The surface this nanobody covers on ribosomal protein eL22 has a varied chemistry. A helix presents acidic side chains, a strand contributes a tyrosine, and the surrounding loops offer a tryptophan, isoleucines and exposed backbone.

The target sequence: SSTIPPLLKKQSTKGGKKKKQILKFTLDCTHPVEDGIMDAANFEQFLQERIKVNGKAGNLGGGAIAIERSKSKITVTSEVPLSKRYLKYLTKKYLKKNNLRDWLRVVANTKESYELRYFQINQDEEEEEDED

The starting nanobody: QVQLQESGGGLVQAGSSLRLACAATGSFIEIVLGGWYRQAPGKQRGMVAIIRASGSTLYADSVKGRFTISRDNAKNTVYLQMNSLKPEDTATYYCHARVSLPDQTPGELNRYWGQGTQVTVSS

Modelled complex:
């Protein structure tokens, strides 16, 4: 393994060591935000207020979870267990609160991401399998 | 590949009505989302009304009850009926559409804009 500089200082470790697992999930809200029906900053705030760690919401586990927004994409990074499906649940709850549940689907486009997509008459059948 | 052509703007007195039309031409399967946006001098562009293929609509609070968005799928046209116009409605109105294409990448909806049509409401 390596650490960030000063340049060329490396500390290698031999033998087995347990890797830290950093979970990183992306919620892509590009289309509804561009169209002016959804506010990415408002959604980010909702997530900050609602994500629970050890039964407590509002503090992101004392810093164990970080939420970052780059324009219309929200990235949730976690040093503690956090399920992707829990983020889907919270996203659906946000859409319902904002009367968008009939407009937008929460689609798993990779193992680490969701995208908000509009319903389309000819193409929605394949995405119904996204329920747990 | 897709063009939006707007019509119906103009200069009218407060209390009057106008109907904007936006015709989509080109090669596409459907208009998934149609909409009208407006930008007044010194203001940011804002959503006025949107309509999806199923007919469901959303409106900005400032126009609810006065404006009606509708669509004619046979003509690939989206309309904005604007009643009880106020000087505050003065703006350039832009048509917006997201369309689906025959060979598009799943999940992508290309976005298109019209050139804008001026609506001026005098007191």
């Amino acid at each position: 393994s390596s650490t960030i500089p000063p340049l060329l200082k490396k500390q290698s470790t031999k033998g087995g060591k347990k890797k830290k697992q950093i979970l990183k999930f992306t919620l892509d809200c590009t289309h509804p935000v561009e169209d002016g029906i959804m506010d990415a900053a408002n959604f980010e705030q909702f997530l900050q207020e609602r994500i629970k760690v050890n039964g407590k919401a509002g503090n992101l586990g004392g810093g164990a979870i970080a939420i970052e927004r780059s324009k219309s994409k929200i990235t949730v990074t976690s040093e503690v267990p956090l399920s992707k499906r829990y983020l889907k649940y919270l996203t659906k709850k946000y859409l319902k609160k904002n009367n968008l549940r009939d407009w937008l689907r929460v689609v798993a486009n990779t193992k680490e991401s969701y995208e908000l997509r509009y319903f389309q008459i000819n193409q929605d059948e394949e995405e119904e399998e996204d329920e747990d | 590949q897709v063009q939006l052509q707007e019509s119906g703007g103009g200069l009218v007195q407060a209390g009057s009505s106008l109907r904007l039309a936006c015709a989509a031409t080109g090669s596409f399967i459907e208009i998934v989302l149609g909409g009208w946006y407006r930008q007044a001098p010194g203001k940011q562009r804002g959503m006025v009304a949107i309509i999806r293929a199923s007919g469901s609509t959303l409106y900005a609070d400032s126009v609810k009850g006065r404006f009606t968005i509708s669509r004619d799928n046979a003509k690939n046209t989206v309309y904005l009926q604007m009643n009880s116009l106020k000087p505050e409605d003065t703006a350039t109105y832009y048509c917006h559409a997201r369309v689906s294409l025959p060979d598009q990448t799943p999940g992508e909806l290309n976005r298109y804009w019209g050139q804008g049509t001026q609506v001026t409401v005098s007191s």

Residues are numbered sequentially along each chain, not by an antibody scheme, and mutations are always in the nanobody. Every structure and change in binding here is a computational prediction, unconfirmed by measurement.

The first design is Arg52Asn+Leu58Lys, in CDR2. Both original residues lie against target Trp103, and Arg52 hydrogen-bonds to the target backbone at Asp102. Predicted affinity improves on the start. Asn52 preserves the arginine's contacts, while Lys58 keeps Trp103, reaches target Ile37 and Leu100, and bonds to the backbone of Asn99. Lysine may suit this spot because its long carbon chain can cross a hydrophobic patch and still deliver a polar tip. Both mutations carry forward.

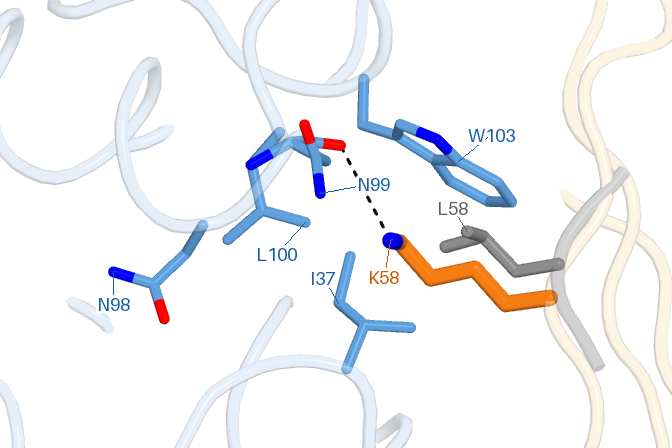
Leu58Lys near target Ile37, Asn99 and Trp103, with the old side chain gray, the new one orange and target residues blue. In every panel, a dashed line is a polar contact in that particular model; only those that persist from model to model count as bonds in the text.

Next comes Ile51Leu+Leu109Phe. Ile51 only grazes target Trp103, and Leu109, in CDR3, brushes target His31, Tyr118 and Gln120. We'd expect binding on par with the best design so far. Phe109 settles against Tyr118 and Gln120, but the nanobody's Val32 and Ser100 lose contacts with Gln120, so gains and losses may cancel. Neither mutation is kept.

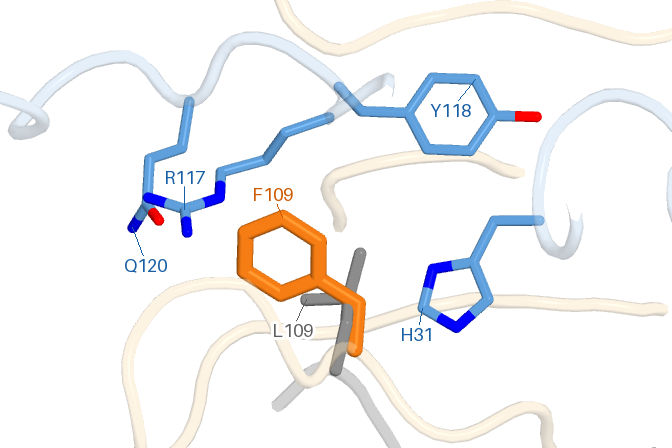
Leu109Phe beside target His31, Tyr118 and Gln120.

Arg98Tyr+Arg111Ser changes the CDR3 arginines. Arg98 forms salt bridges with target Glu34 and Asp35 and touches His31 and Tyr118, while Arg111 pairs with Glu34. Predicted affinity is sharply reduced. Tyr98 still meets Tyr118 and hydrogen-bonds to Asp35, but Ser111 makes no lasting contact. The likely cost is the loss of positive charge facing the acidic helix.

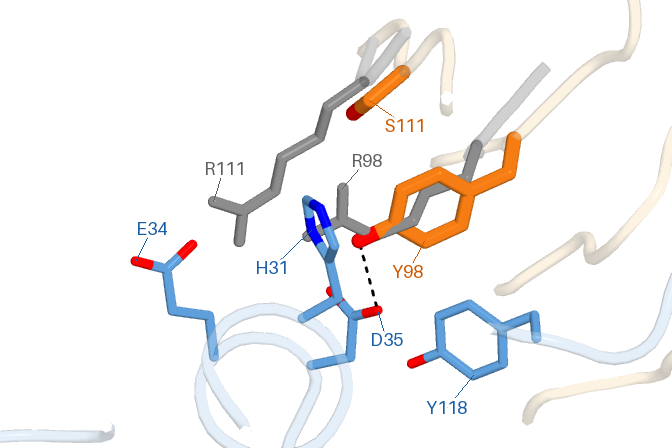
Arg98Tyr+Arg111Ser facing target His31, Glu34, Asp35 and Tyr118.

Ser56Ile+Arg111Val replaces a CDR2 serine resting on target Trp103 and, again, the arginine paired with target Glu34. Modelled binding moves neither up nor down, and the pair is set aside. Ile56 touches target Asp102 as well as Trp103, while Val111 lets go of the target. Arg111 therefore looks dispensable, unless the isoleucine is making up for it.

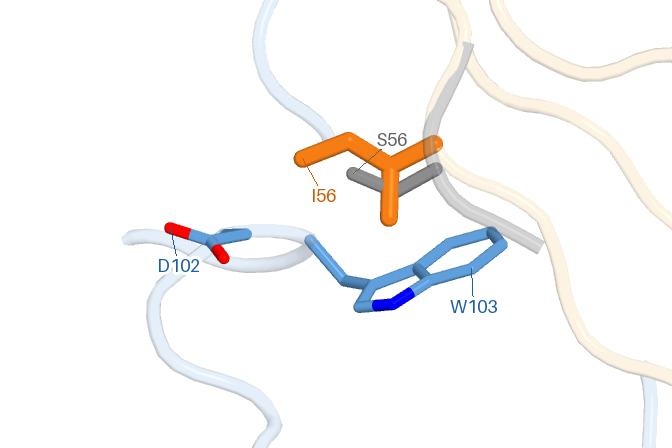
Ser56Ile next to target Asp102 and Trp103.

In Lys58Val+Arg98Leu, the outgoing residues are the lysine bonded to target Asn99 and the arginine bridging target Glu34 and Asp35. Against the best design so far, this is predicted to be a much weaker binder. Val58 retains target Ile37 and Trp103, and Leu98 retains target Tyr118, but their polar links are gone. Hydrophobic contact alone seems a poor substitute.

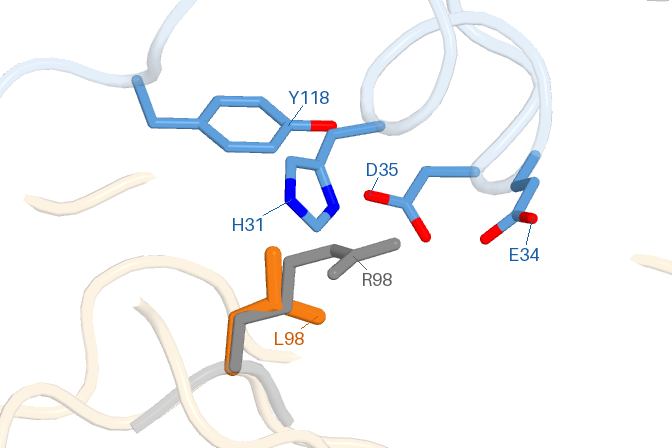
Arg98Leu with target His31, Glu34, Asp35 and Tyr118.

Ala53Leu+Ser56Asn alters CDR2, where Ala53 touches target Ile121 and Ser56 touches target Trp103. The affinity prediction is an improvement over the best design so far. Leu53 now leans on target Gln120, Asn56 stays with Trp103, and the nanobody's Leu109 closes against target Tyr118 and Gln120. A snugger fit around that glutamine may explain the gain. Both mutations are kept.

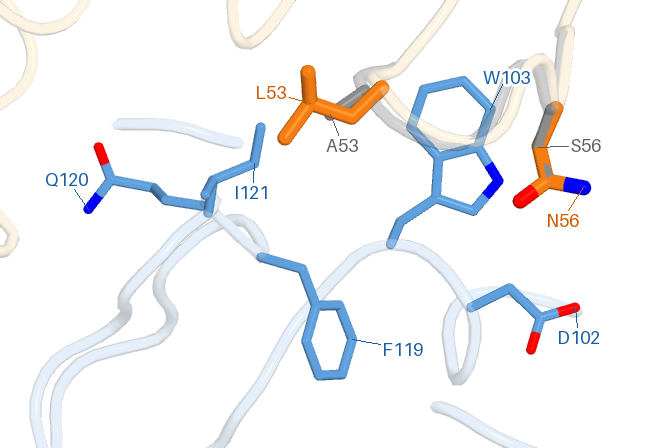
Ala53Leu+Ser56Asn near target Trp103, Gln120 and Ile121.

Leu33Glu+His96Tyr follows. Leu33, in CDR1, sits among target Asp35, Trp103 and Tyr118, and His96, in CDR3, hydrogen-bonds to Asp35. We'd expect far weaker binding than with the best design so far. The variant cannot be placed reliably on the target, so its contacts are unknown. A glutamate beside Asp35 could be repelled, though the bulkier tyrosine could also be responsible.

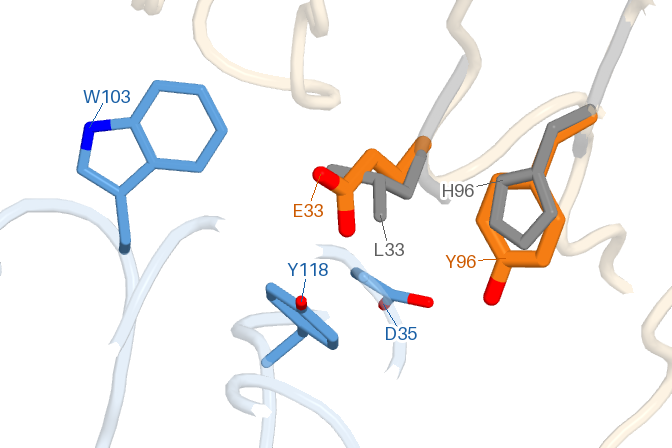
Leu33Glu+His96Tyr laid onto the earlier design's pose, with target Asp35, Trp103 and Tyr118.

Asn52Ile+Lys58Tyr swaps the side chains that bond to the target backbone at Asp102 and Asn99. Computed affinity falls steeply. Both replacements still touch target Trp103, and Tyr58 also meets target Ile37, but neither backbone bond survives. Covering the tryptophan is apparently not enough without polar anchors nearby.

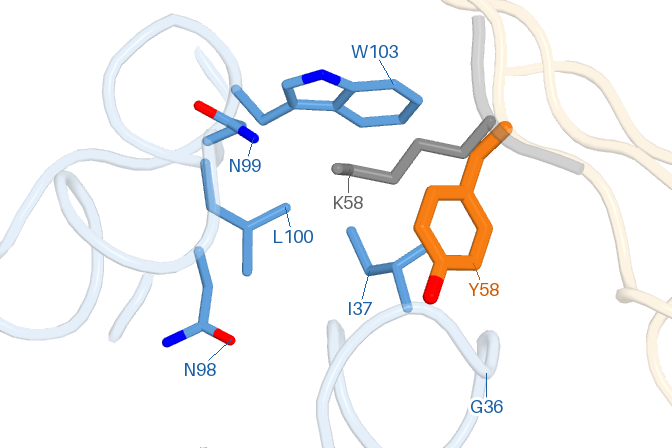
Lys58Tyr among target Ile37, Asn99, Leu100 and Trp103.

Thr57Trp+Ser100Pro involves the fringe of the interface, where Thr57 skims target Trp103 and Ser100 skims target Gln120. The predicted direction for binding is downward. The new residues remain just as peripheral, so their contacts don't explain the drop. The nanobody's Arg111 loses a salt bridge to target Asp35, and proline might constrain CDR3 unfavorably.

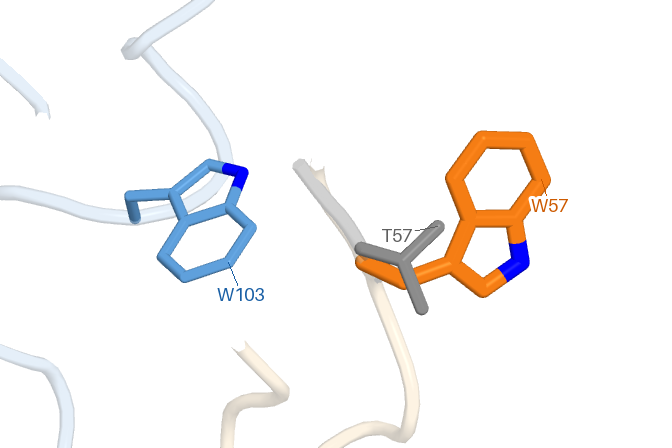
Thr57Trp beside target Trp103.

Arg98Tyr+Arg111Ser now returns on the updated nanobody, in which both arginines pair with target Glu34 and Asp35. It is predicted to be much the weaker binder next to the best design so far. As before, Tyr98 hydrogen-bonds to Asp35 and Ser111 disengages, reinforcing the idea that this helix needs a positively charged partner.

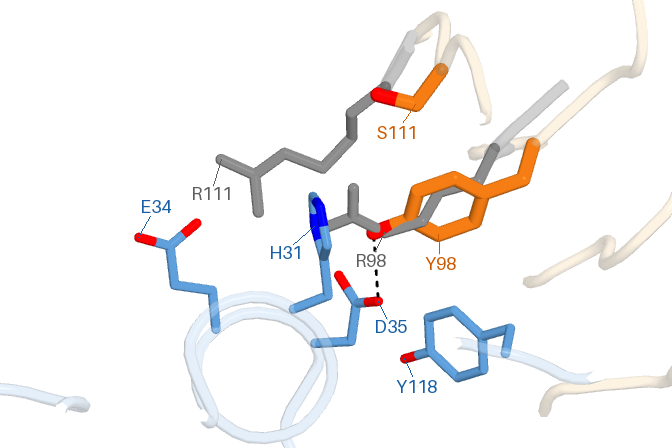
Arg98Tyr+Arg111Ser opposite target His31, Glu34, Asp35 and Tyr118.

Leu33Val+Ile50Thr shrinks the leucine touching target Asp35, Trp103 and Tyr118, and the CDR2 isoleucine lying on target Ile37 and Trp103. Predicted affinity shows no real departure from the best design so far. Val33 reaches only Tyr118, while Thr50 keeps the isoleucine's partners. Smaller branched side chains seem tolerated here, but the pair is not adopted.

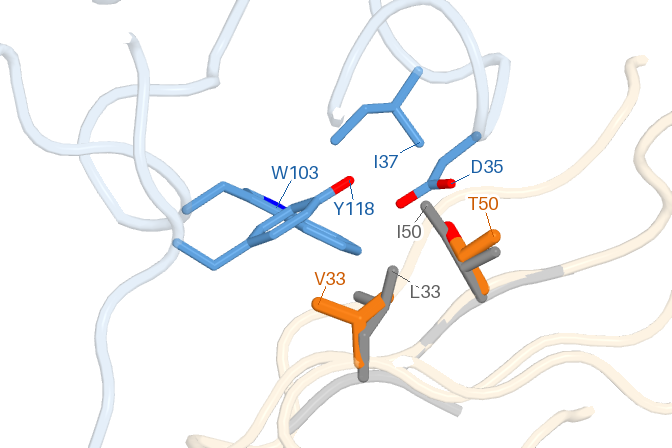
Leu33Val+Ile50Thr with target Asp35, Ile37, Trp103 and Tyr118.

Lys58Thr+Arg98His revisits the lysine spanning target Ile37, Asn99 and Trp103 and the arginine at target Glu34 and Asp35. We'd expect binding to fall far short of the best design so far. Thr58 holds only Trp103. His98 hydrogen-bonds to Asp35 without forming a salt bridge, and the nanobody's Arg111 loses its bridges too. These shorter, largely neutral side chains probably lack the necessary reach and charge.

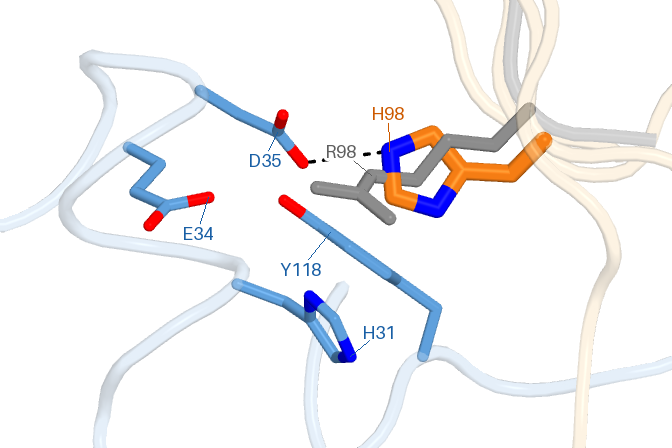
Arg98His facing target His31, Glu34, Asp35 and Tyr118.

Val32Gly+Ile51Leu changes a CDR1 valine resting on target Gln120 and the isoleucine grazing target Trp103. Modelled affinity is reduced. Gly32 has no stable contact, and Leu51 stays marginal. Since Ile51Leu appeared earlier in a neutral design, the missing valine side chain is the likelier cause, though neither mutation is tested alone.

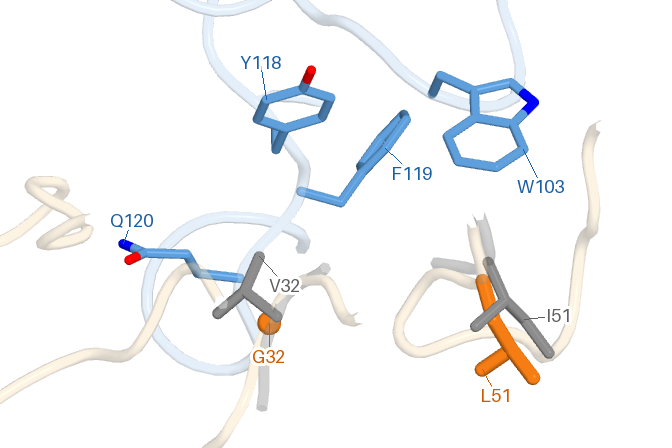
Val32Gly+Ile51Leu near target Trp103, Tyr118 and Gln120.

With Ile50Thr+Asn52Ile, both outgoing residues touch target Trp103; Ile50 also meets target Ile37, and Asn52 bonds to the target backbone at Asp102. Predicted binding heads sharply downward. The packing persists, but that bond disappears, and a new one from the nanobody's Asn56 to Asp102 doesn't appear to compensate. Thr50 was tolerated in another pairing, so suspicion falls on Ile52, whose side chain cannot hydrogen-bond.

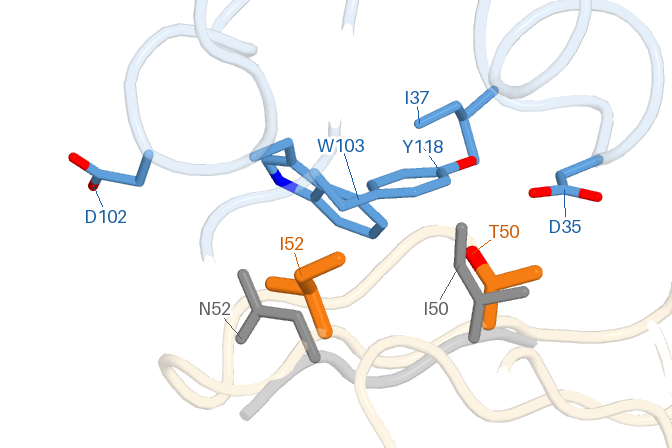
Ile50Thr+Asn52Ile beside target Ile37, Asp102 and Trp103.

Glu30Ser+Leu33Val lies within CDR1. Glu30 touches target Ile121 and bonds to its backbone, while Leu33 contacts target Asp35, Trp103 and Tyr118. Compared with the best design so far, this is predicted to be the stronger binder. Ser30 makes no lasting contact and Val33 keeps only Tyr118, although the backbone of nanobody Gly107 gains a hydrogen bond to target Gln120. The contacts don't fully explain the gain; shedding a negative charge near an acidic surface may help. Both mutations are kept.

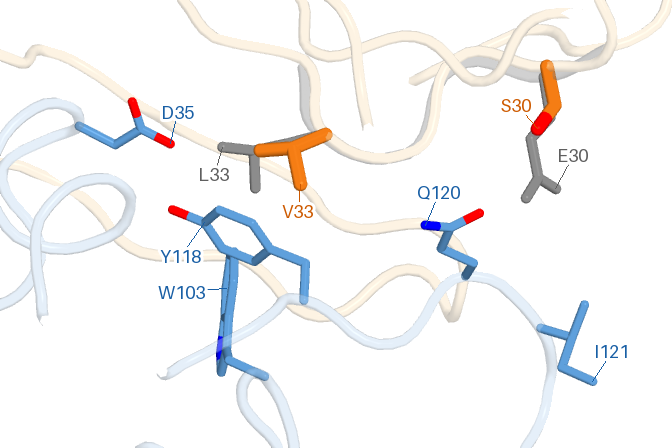
Glu30Ser+Leu33Val with target Asp35, Trp103, Tyr118, Gln120 and Ile121.

The best design overall is Glu30Ser+Leu33Val+Arg52Asn+Ala53Leu+Ser56Asn+Leu58Lys. Its interface is modelled with confidence, and it is predicted to bind far better than the start.

Its sequence: QVQLQESGGGLVQAGSSLRLACAATGSFISIVVGGWYRQAPGKQRGMVAIINLSGNTKYADSVKGRFTISRDNAKNTVYLQMNSLKPEDTATYYCHARVSLPDQTPGELNRYWGQGTQVTVSS

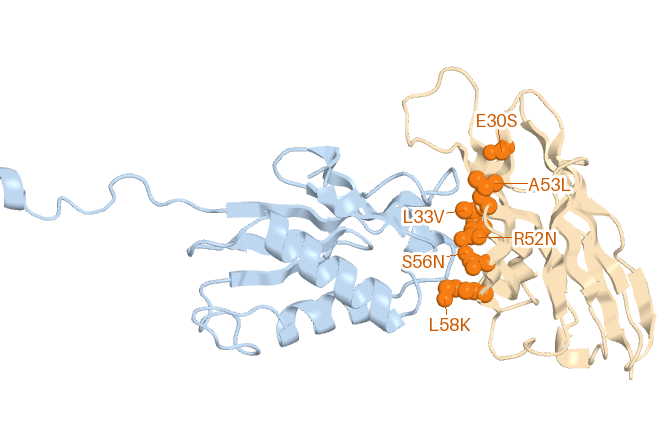
The whole final complex, with the target pale blue, the nanobody pale orange and side chains that differ from the start as orange spheres.

For this face of eL22, the predictions favor arginine at binder position 98, opposite target Glu34 and Asp35, with the binder's Arg111 apparently more negotiable. Around target Trp103, they favor side chains that both pack and bond to backbone: asparagine at binder position 52 and lysine at 58. Hydrophobic binder residues, namely Val32, Val33, Leu53 and Leu109, suit the patch formed by target Tyr118, Gln120 and Ile121.

Because the mutations come in pairs, these individual roles remain inferences. Still, the predictions argue against removing the charge at binder position 98, giving up the hydrogen bonds from 52 and 58, stripping 32 to glycine, or combining an acid at 33 with a bulky ring at 96 beside target Asp35.